# Fitting an antibody to a PRC-barrel protein

An arginine on a short strand brings positive charge to a site rich in proline, threonine and alanine. It belongs to the target, a PRC-barrel domain-containing protein from Streptomyces, and the binder is an antibody Fv. All structures and binding outcomes here are computer predictions, not measurements.

Target sequence: MTDTKPSAAEPPAVGTAVVDTARGQVGEVRDVQYGHVYLRPFGGGREWPAEPGFVRTATPTEVLSAQVDR

Starting binder: VH: QVQLQQSGPEVVKPGASVKMSCKASGYSSAYFEIHWVRQKPGQGLDWIGYIVIHKGDTDYDEKFKGKATLTSDTSTSTAYMELSSLRSEDTAVYYCARYGLYGEGGPFFYYWGQGTLVTVSS VL: DIVMTQSPDSLAVSLGERVTMNCKSSQSLFFSINNQNYLAWYQQKPGQSPKLLIYWASTRASGVPDRFSGSGSGTDFTLTISSVQAEDVAVYYCQQQYSGTTFGGGTKLEIK

Computed backbone of the complex, before any changes:
């Protein structure tokens, strides 16, 4: 069966806490352009591009853990 | 389209072990979690734990530590759960489930396998 | 550990009736960073796997009929079926994803 990519009806809003499931990394959405979701580590640092099809919303535990571990 | 196909039912004796599978098909990243949920006959849903397919990272609810062992095979996108030292109270349907990506139900179980019935009888 | 308590344990209603069922969490499920309540509702029909019905407390999952709605915030949540259909016979579970994963005990809906 051909796989269906996750819905892309609406990109994540700026400020949303998400997981880049390709990297296993939590980030905050900073921008959405040209088929990429740009994420920043909590606490600052370099942004990285994530593929929208690999992004999911983070749980509160994931966000809080990422803030502590930086 | 994501699908989770689970292995067939098992009938085992007390003290035995059983290993079941959950094969994910469809386009998805290598870093996704497969969660496992138990449902005893006529009862509700108990979260067991998860495994990240690609990395093999796991986490378990405390009451399943020592009972359940989660492993994975990245090349086949398959998660495995082994239940050990089975007793009659372990008779249940065991589901695998996966979070939705953004726009697909958030970090909630949008995708479910069909369940694997494990019957422990003497 | 967040405890999820559902009420009532069961309901028996006539076709077309409006029903409500409740879910209470022992702690707030609202996360200010995402501005969301980490609460979902599932429907499990006899002999079937659970199906995600409502997420973020009030957002219907794809393909879920408009007669299903979710409401509430913080610790108190409600699932409403505006006009019950025969195919709605199921057990309904709430579930939190704020800290770990916990399901409520379920509310069984029957048609009298």
């Amino acid at each position: 069966m051909t796989d269906t990519k996750p819905s892309a009806a609406e990109p994540p809003a700026v400020g949303t806490a998400v997981v880049d499931t390709a990297r296993g990394q939590v980030g905050e959405v900073r921008d959405v352009q040209y088929g990429h979701v740009y994420l920043r580590p909590f606490g600052g640092g370099r942004e990285w591009p994530a593929e929208p099809g690999f992004v999911r919303t983070a749980t509160p535990t994931e966000v809080l853990s990422a803030q502590v571990d930086r | 389209q994501v699908q989770l196909q689970q292995s067939g039912p098992e009938v085992v004796k007390p003290g035995a072990s059983v290993k079941m599978s959950c094969k994910a098909s469809g386009y998805s990243s290598a870093y996704f979690e497969i969660h496992w949920v138990r449902q005893k006959p006529g009862q509700g849903l108990d979260w067991i734990g998860y495994i990240v397919i690609h990395k093999g990272d796991t986490d378990y609810d405390e009451k399943f530590k020592g009972k359940a062992t989660l492993t994975s095979d990245t090349s086949t996108s398959t998660a495995y759960m082994e239940l050990s030292s089975l007793r009659s109270e372990d008779t249940a349907v065991y589901y695998c489930a996966r979070y939705g990506l953004y726009g697909e139900g958030g970090p909630f179980f949008y995708y479910w396998g069909q369940g694997t019935l494990v019957t422990v009888s003497s | 550990d967040i405890v999820m308590t559902q009420s009532p344990d069961s309901l028996a209603v006539s076709l077309g009736e409006r029903v409500t069922m409740n879910c209470k969490s022992s702690q707030s499920l609202f996360f200010s960073i995402n501005n969301q309540n980490y609460l979902a509702w599932y429907q499990q029909k006899p002999g079937q796997s659970p199906k995600l019905l409502i997420y973020w407390a009030s957002t219907r999952a794809s393909g879920v009929p408009d007669r299903f709605s979710g409401s509430g915030s913080g610790t108190d949540f409600t699932l409403t079926i505006s006009s019950v259909q025969a195919e709605d016979v199921a057990v309904y579970y709430c579930q939190q994803q704020y800290s770990g994963t916990t399901f409520g005990g379920g509310t069984k809906l029957e048609i009298k």

H: and L: mark the binder's heavy and light chains; unprefixed residues, such as that arginine, R56, are the target's. Numbering is sequential along each chain and follows no antibody scheme. Each candidate is built on, and compared with, the best design so far, called the template.

## L:Y38W

Problem. In CDR-L1, L:Y38 hydrogen-bonds to the A58 backbone and packs against A58, T59 and P60. How does tryptophan fare?

Solution. The modelled interface deteriorates sharply, and no reliable pose emerges. Tryptophan is bulkier and lacks the hydroxyl, so it probably cannot reproduce the bond in this space.

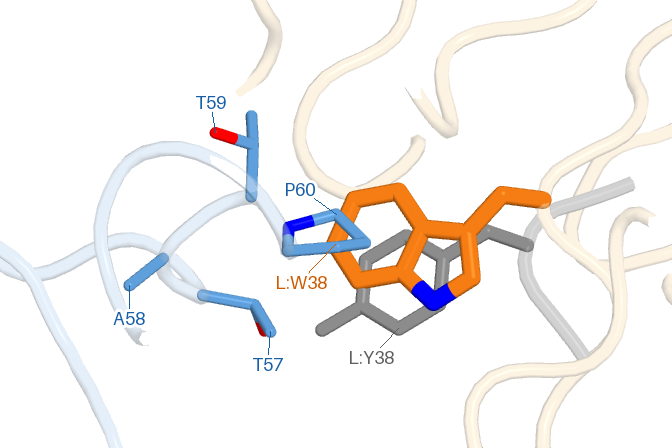
L:Y38W beside T57, A58, T59 and P60, with the old side chain gray, the new one orange and target residues blue, as in all close-ups. Only one of the repeated predictions is pictured each time, with dashes for its possible hydrogen bonds; some don't hold up in repeat predictions, and the text doesn't count them.

## H:E33D, H:Y102R and L:Y98M

Problem. H:E33 forms a salt bridge with R56, near the like-charged E62. H:Y102 packs on P11 and P12 and bonds backbone to backbone with V55, while L:Y98 rests on P60. What follows from replacing all three?

Solution. The modelled interface deteriorates severely, leaving the pose uncertain. A shorter acid and the loss of rings against prolines are both plausible causes, but cannot be separated.

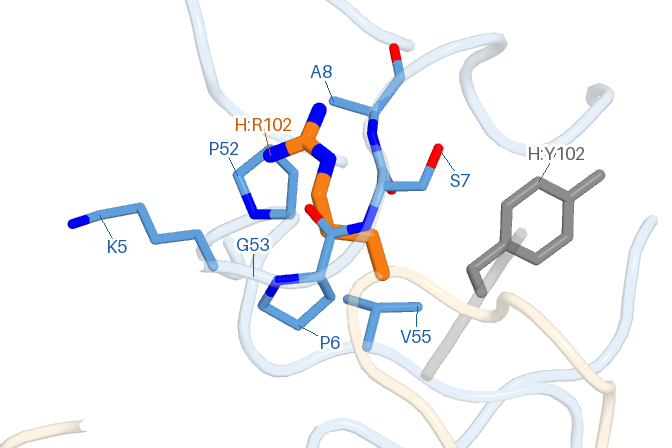
H:Y102R, overlaid on the template's pose, near P52, G53 and V55.

## H:S28N, H:Y31K and H:G103D

Problem. In CDR-H1, H:S28 grazes F54 and H:Y31 lies against T21, A22 and R23. In CDR-H3, H:G103 brushes S7. What do these mutations do together?

Solution. The modelled interface improves, and this candidate becomes the template. H:N28 bonds to the G53 backbone and packs on F54, H:K31 meets T21, A22 and F54, and H:D103 only skims K5 and E10. H:F32 gains contact with F54, and H:Y102 with P52 and R56. Closer packing around F54 may explain the gain, though no single mutation can be credited.

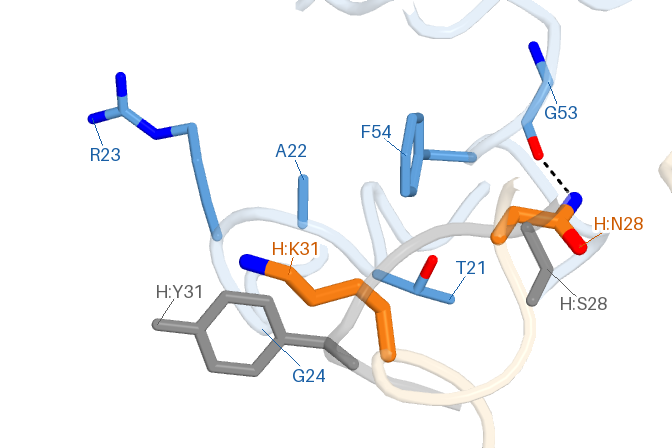
H:Y31K and H:S28N with T21, A22, R23, G53 and F54.

## H:L101E

Problem. H:L101, in CDR-H3, packs against K5 and G53. How does glutamate compare?

Solution. The modelled interface deteriorates. H:E101 finds no lasting contact, H:F32 leaves F54, and H:Y102 loses both P52 and its backbone bond to V55. Leucine's nonpolar packing may help seat the loop, whereas a carboxylate prefers water.

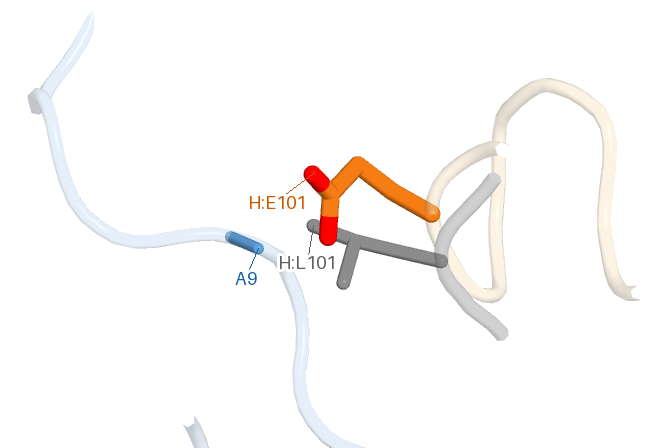
H:L101E near A9, with the template overlaid on the candidate's pose.

## L:N34I

Problem. L:N34, in CDR-L1, touches A17 and hydrogen-bonds to its backbone. What happens with isoleucine?

Solution. A large deterioration of the modelled interface follows, with no dependable pose. Isoleucine's side chain cannot hydrogen-bond, so it probably leaves a backbone group on this strand without a partner.

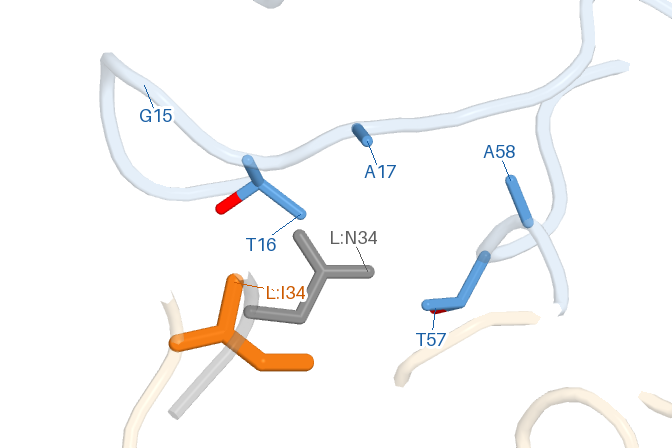
L:N34I, overlaid on the template's pose, near T16, A17 and A58.

## H:F32P, H:L101P and H:Y102E

Problem. H:F32 contacts T21, F54 and R56, and H:L101 contacts K5 and G53. H:Y102 spans P11, P12, P52, V55 and R56, with its backbone bond to V55. What is the combined effect?

Solution. The modelled interface deteriorates drastically, and the binder cannot be placed with confidence. Two aromatic rings disappear and prolines constrain two loops; any of these changes could be responsible.

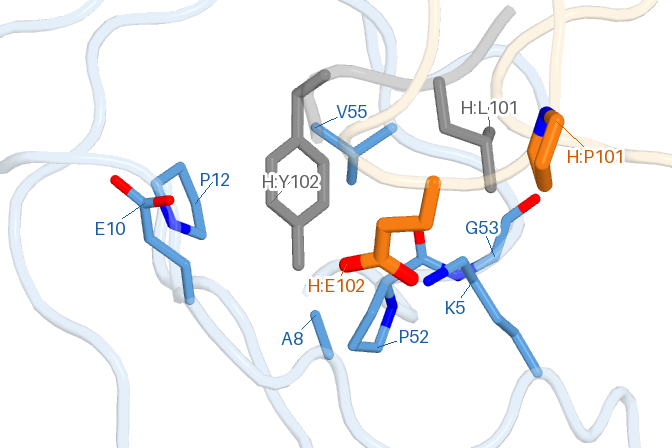
H:Y102E and H:L101P, overlaid on the template's pose, near K5, P12, G53 and V55.

## L:Y98L

Problem. In CDR-L3, L:Y98 lies on P60 and bonds through its backbone to T61. How does leucine perform?

Solution. With no trustworthy pose, the modelled interface deteriorates greatly. Leucine retains the backbone groups, so the likelier loss is the flat aromatic face, a good partner for a proline ring. The earlier methionine lacks it too.

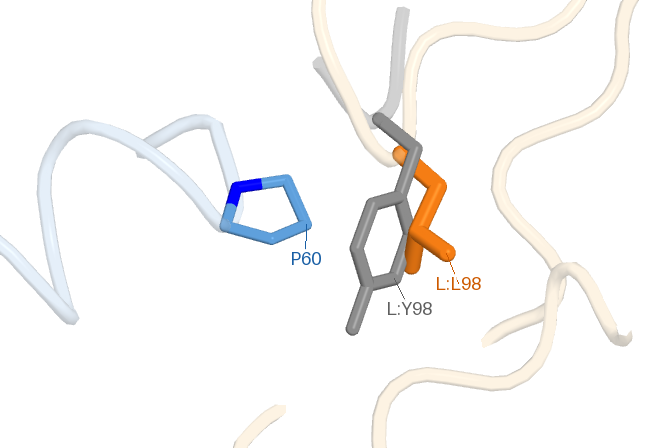
L:Y98L beside P60.

## L:F31M

Problem. L:F31, in CDR-L1, covers P60 and V63 on the target's helix. What does methionine change?

Solution. The modelled interface deteriorates steeply and the pose becomes doubtful. Methionine is also hydrophobic, which suggests that this patch wants the breadth and rigidity of a ring.

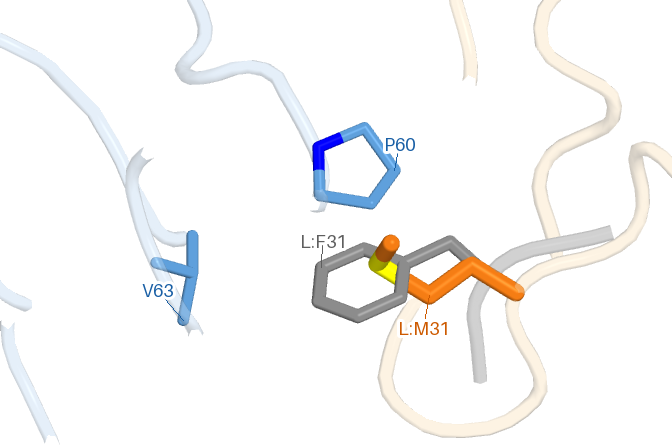
L:F31M, overlaid on the template's pose, with P60 and V63.

## H:Y27W, H:D103V and L:F31L

Problem. H:Y27, in CDR-H1, rests on G53; H:D103 skims K5 and E10; L:F31 covers P60 and V63. How does this hydrophobic trio fare?

Solution. No convincing pose appears, and the modelled interface deteriorates heavily. Losing the L:F31 ring could suffice, as the methionine candidate suggests, but the heavy-chain mutations may contribute.

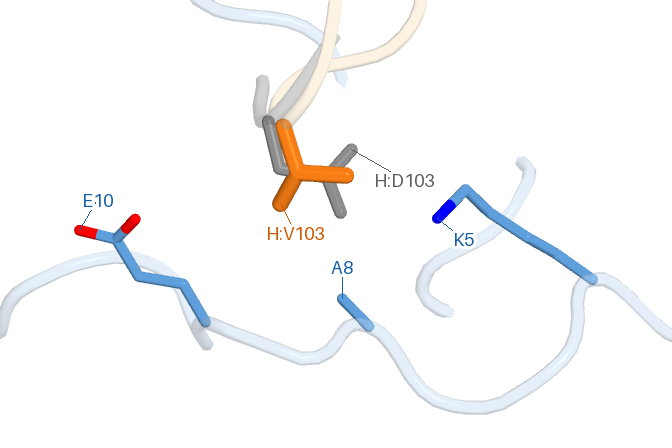
H:D103V, overlaid on the template's pose, near K5, A8 and E10.

## H:K55R, H:Y99N and H:L101D

Problem. H:K55, in CDR-H2, lightly touches R23 and G24. In CDR-H3, H:Y99 packs on R56, and H:L101 on K5 and G53. What results from these polar replacements?

Solution. The modelled interface deteriorates despite new bonds. H:R55 bonds to the T21 backbone, H:D101 forms a salt bridge with K5, and H:Y27 and H:N28 reach D3. However, H:N99 hardly meets R56, H:Y102 loses P52, and H:P107 loses T57. Lost central packing may outweigh the peripheral gains, although the mutations are not isolated.

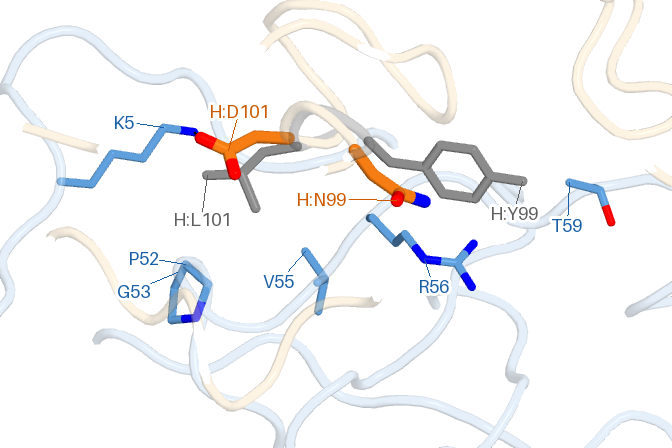
H:L101D and H:Y99N with K5, G53 and R56.

## H:E33P

Problem. H:E33, in CDR-H1, pairs with R56 but also sits near the negative E62. What does proline do here?

Solution. The modelled interface deteriorates sharply, without a settled pose. Any relief from repulsion by E62 seems too small to offset the lost salt bridge, and proline may also distort the backbone.

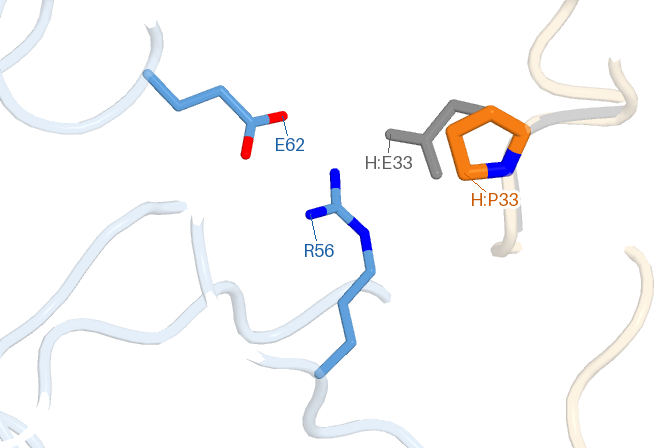
H:E33P, overlaid on the template's pose, with R56 and E62.

## H:Y99L

Problem. The ring of H:Y99 packs against R56. How does leucine compare?

Solution. The modelled interface improves, making this candidate the template. H:L99 still packs on R56, so the contacts alone do not explain the gain. Leucine may fit the arginine's hydrocarbon stem more comfortably than tyrosine, while keeping contact that the polar asparagine largely loses.

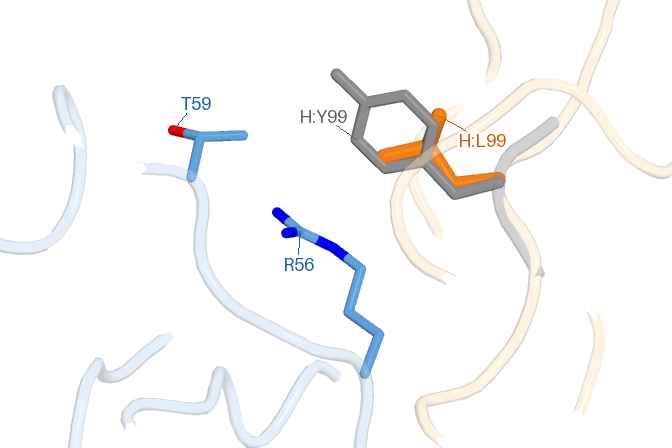
H:Y99L beside R56 and T59.

## H:E33A, H:D103Y and H:P107N

Problem. H:E33 pairs with R56, H:D103 now brushes S7, A8 and A9, and H:P107 in CDR-H3 packs on T57. How does the candidate respond?

Solution. The modelled interface deteriorates severely, and no pose is reliable. The missing salt bridge is a likely contributor, given H:E33P, but the CDR-H3 mutations cannot be excluded.

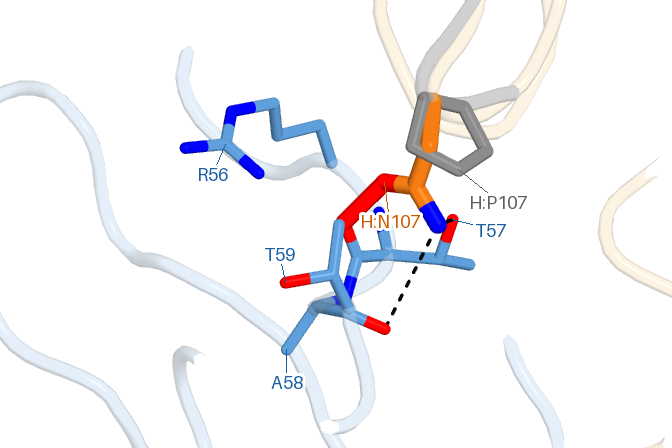
H:P107N near R56, T57, A58 and T59.

## H:K31H

Problem. H:K31 packs on A22 and F54, and its own backbone bonds to T21. What does histidine bring?

Solution. Here the modelled interface improves, and the mutation joins the template. H:H31 bonds to the T21 backbone and packs on T21, A22 and F54, although H:F32 loses F54 and H:K55 loses a bond to the R23 backbone. A compact polar ring probably combines packing and hydrogen bonding well in this spot.

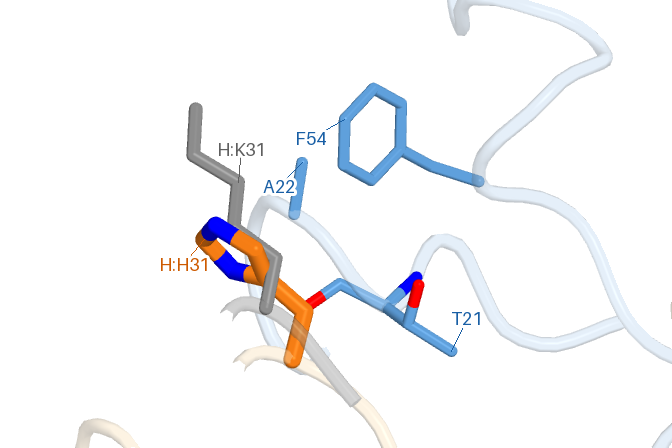
H:K31H among T21, A22 and F54.

## H:Y102R, H:P107G and L:N34L

Problem. H:Y102 stretches from P11 and P12 to P52, V55 and R56; H:P107 meets T57; L:N34 bonds to the A17 backbone. What happens when all three change?

Solution. The modelled interface deteriorates greatly, with no credible pose. Leucine, like isoleucine, cannot replace the L:N34 bond. Arginine near R56 and a more flexible CDR-H3 may add to the cost, in unknown shares.

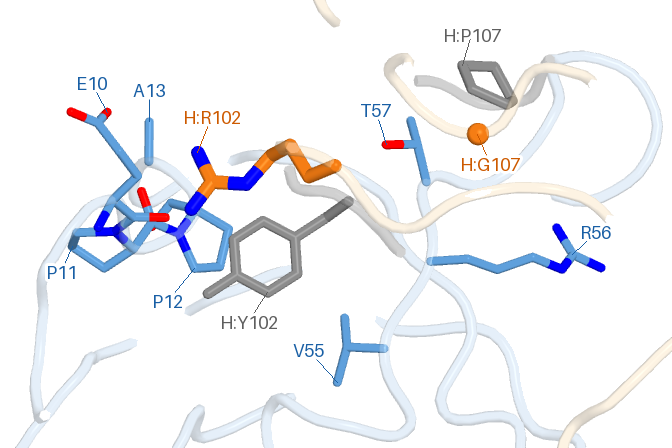
H:Y102R and H:P107G, overlaid on the template's pose, near P11, P12, R56 and T57.

## H:Y27F, H:D103K and L:S99D

Problem. H:Y27 bonds to the G53 backbone and packs on G53 and F54. H:D103 grazes E10, and L:S99 in CDR-L3 grazes T61. What is the net result?

Solution. On balance, the modelled interface deteriorates. H:K103 packs on E10, L:D99 bonds to T61, and H:K55 regains its R23 bond. But H:F27 shifts to K5 and P6, H:L101 loses F54, and H:Y102 loses P52. The tyrosine hydroxyl may hold CDR-H1 against G53, though this candidate cannot isolate its role.

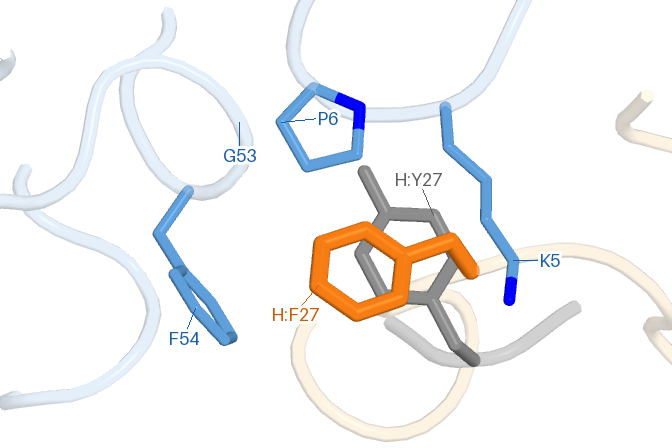
H:Y27F with K5, P6, G53 and F54.

## L:Q97I

Problem. L:Q97, in CDR-L3, makes only glancing contact with T59 and P60. What is the effect of isoleucine?

Solution. The modelled interface deteriorates by a wide margin. L:I97 brushes the same residues, and H:Y27 loses its packing on G53. These small changes do not account for so large a drop; glutamine may support the antibody's own loop structure.

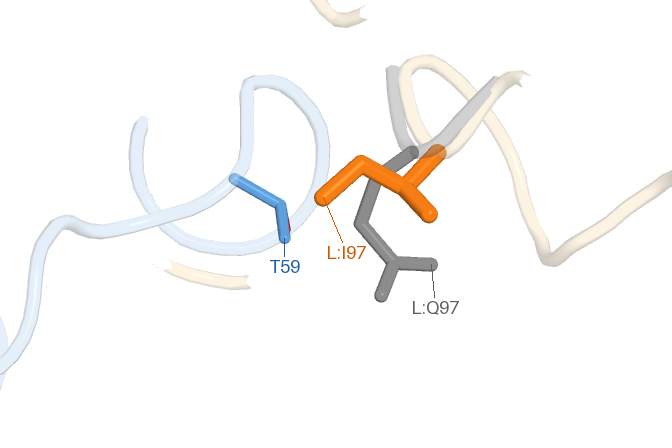
L:Q97I near T59.

## L:N34D

Problem. L:N34 packs on A17 and bonds to its backbone. How does the similarly shaped aspartate fare?

Solution. The modelled interface deteriorates steeply. L:D34 holds no stable contact, L:Y38 loses T59, and H:Y27 loses packing on G53, despite gains by H:F32 on F54 and L:F31 on L64. Asparagine probably donates a hydrogen bond to a backbone carbonyl, which the side chains of aspartate, isoleucine and leucine cannot do.

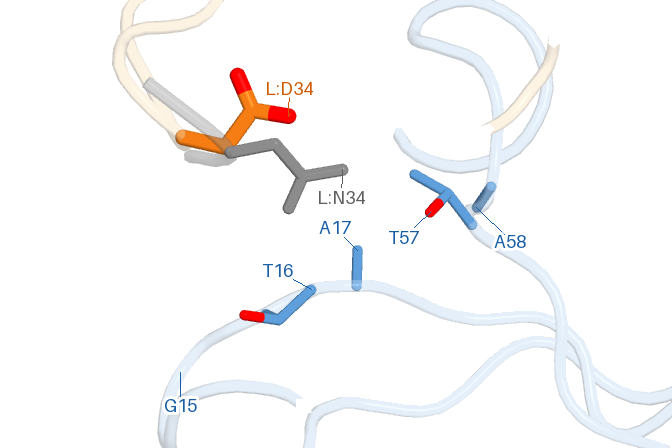
L:N34D with T16, A17, T57 and A58.

## What this target wants

The best design overall is the H:K31H candidate, which differs from the start by H:S28N, H:Y31H, H:Y99L and H:G103D. Its modelled interface is greatly improved over the starting one and is predicted with confidence.

Final binder: VH: QVQLQQSGPEVVKPGASVKMSCKASGYNSAHFEIHWVRQKPGQGLDWIGYIVIHKGDTDYDEKFKGKATLTSDTSTSTAYMELSSLRSEDTAVYYCARLGLYDEGGPFFYYWGQGTLVTVSS VL: DIVMTQSPDSLAVSLGERVTMNCKSSQSLFFSINNQNYLAWYQQKPGQSPKLLIYWASTRASGVPDRFSGSGSGTDFTLTISSVQAEDVAVYYCQQQYSGTTFGGGTKLEIK

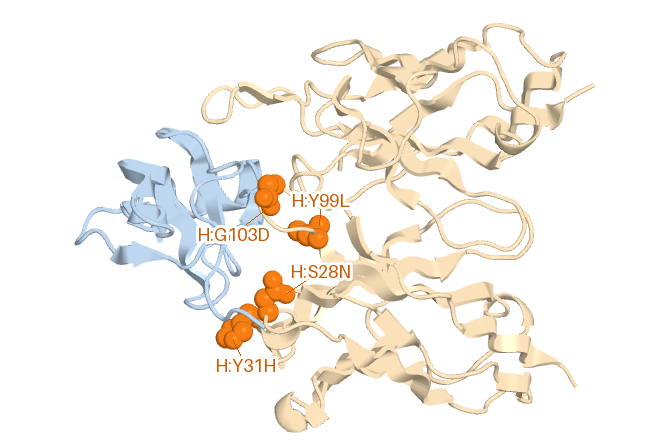
The final complex, with the target pale blue, the binder pale orange and side chains that differ from the start shown as orange spheres.

Around R56, the predictions favor glutamate at H:33 for the salt bridge and leucine at H:99 for packing. Around P60, they favor the aromatic rings of L:F31, L:Y38 and L:Y98, with L:Y38 also bonding to the A58 backbone. The A17 backbone appears to need a neutral hydrogen-bond donor, asparagine at L:34.

Along T21, G53 and F54, the predictions favor histidine at H:31 and nonpolar leucine at H:101. H:Y27 and H:N28 bond to the G53 backbone, H:F32 and H:Y102 supply broad aromatic packing, and H:P107 covers T57, although these five change only in combinations. L:W56 also packs on T57 and is untested.

The predictions argue against removing the rings around P60, enlarging L:Y38, breaking the R56 salt bridge, placing an acid at H:101 or L:34, and trading central packing for peripheral polar bonds. They also favor keeping glutamine at L:97, however lightly it touches the target.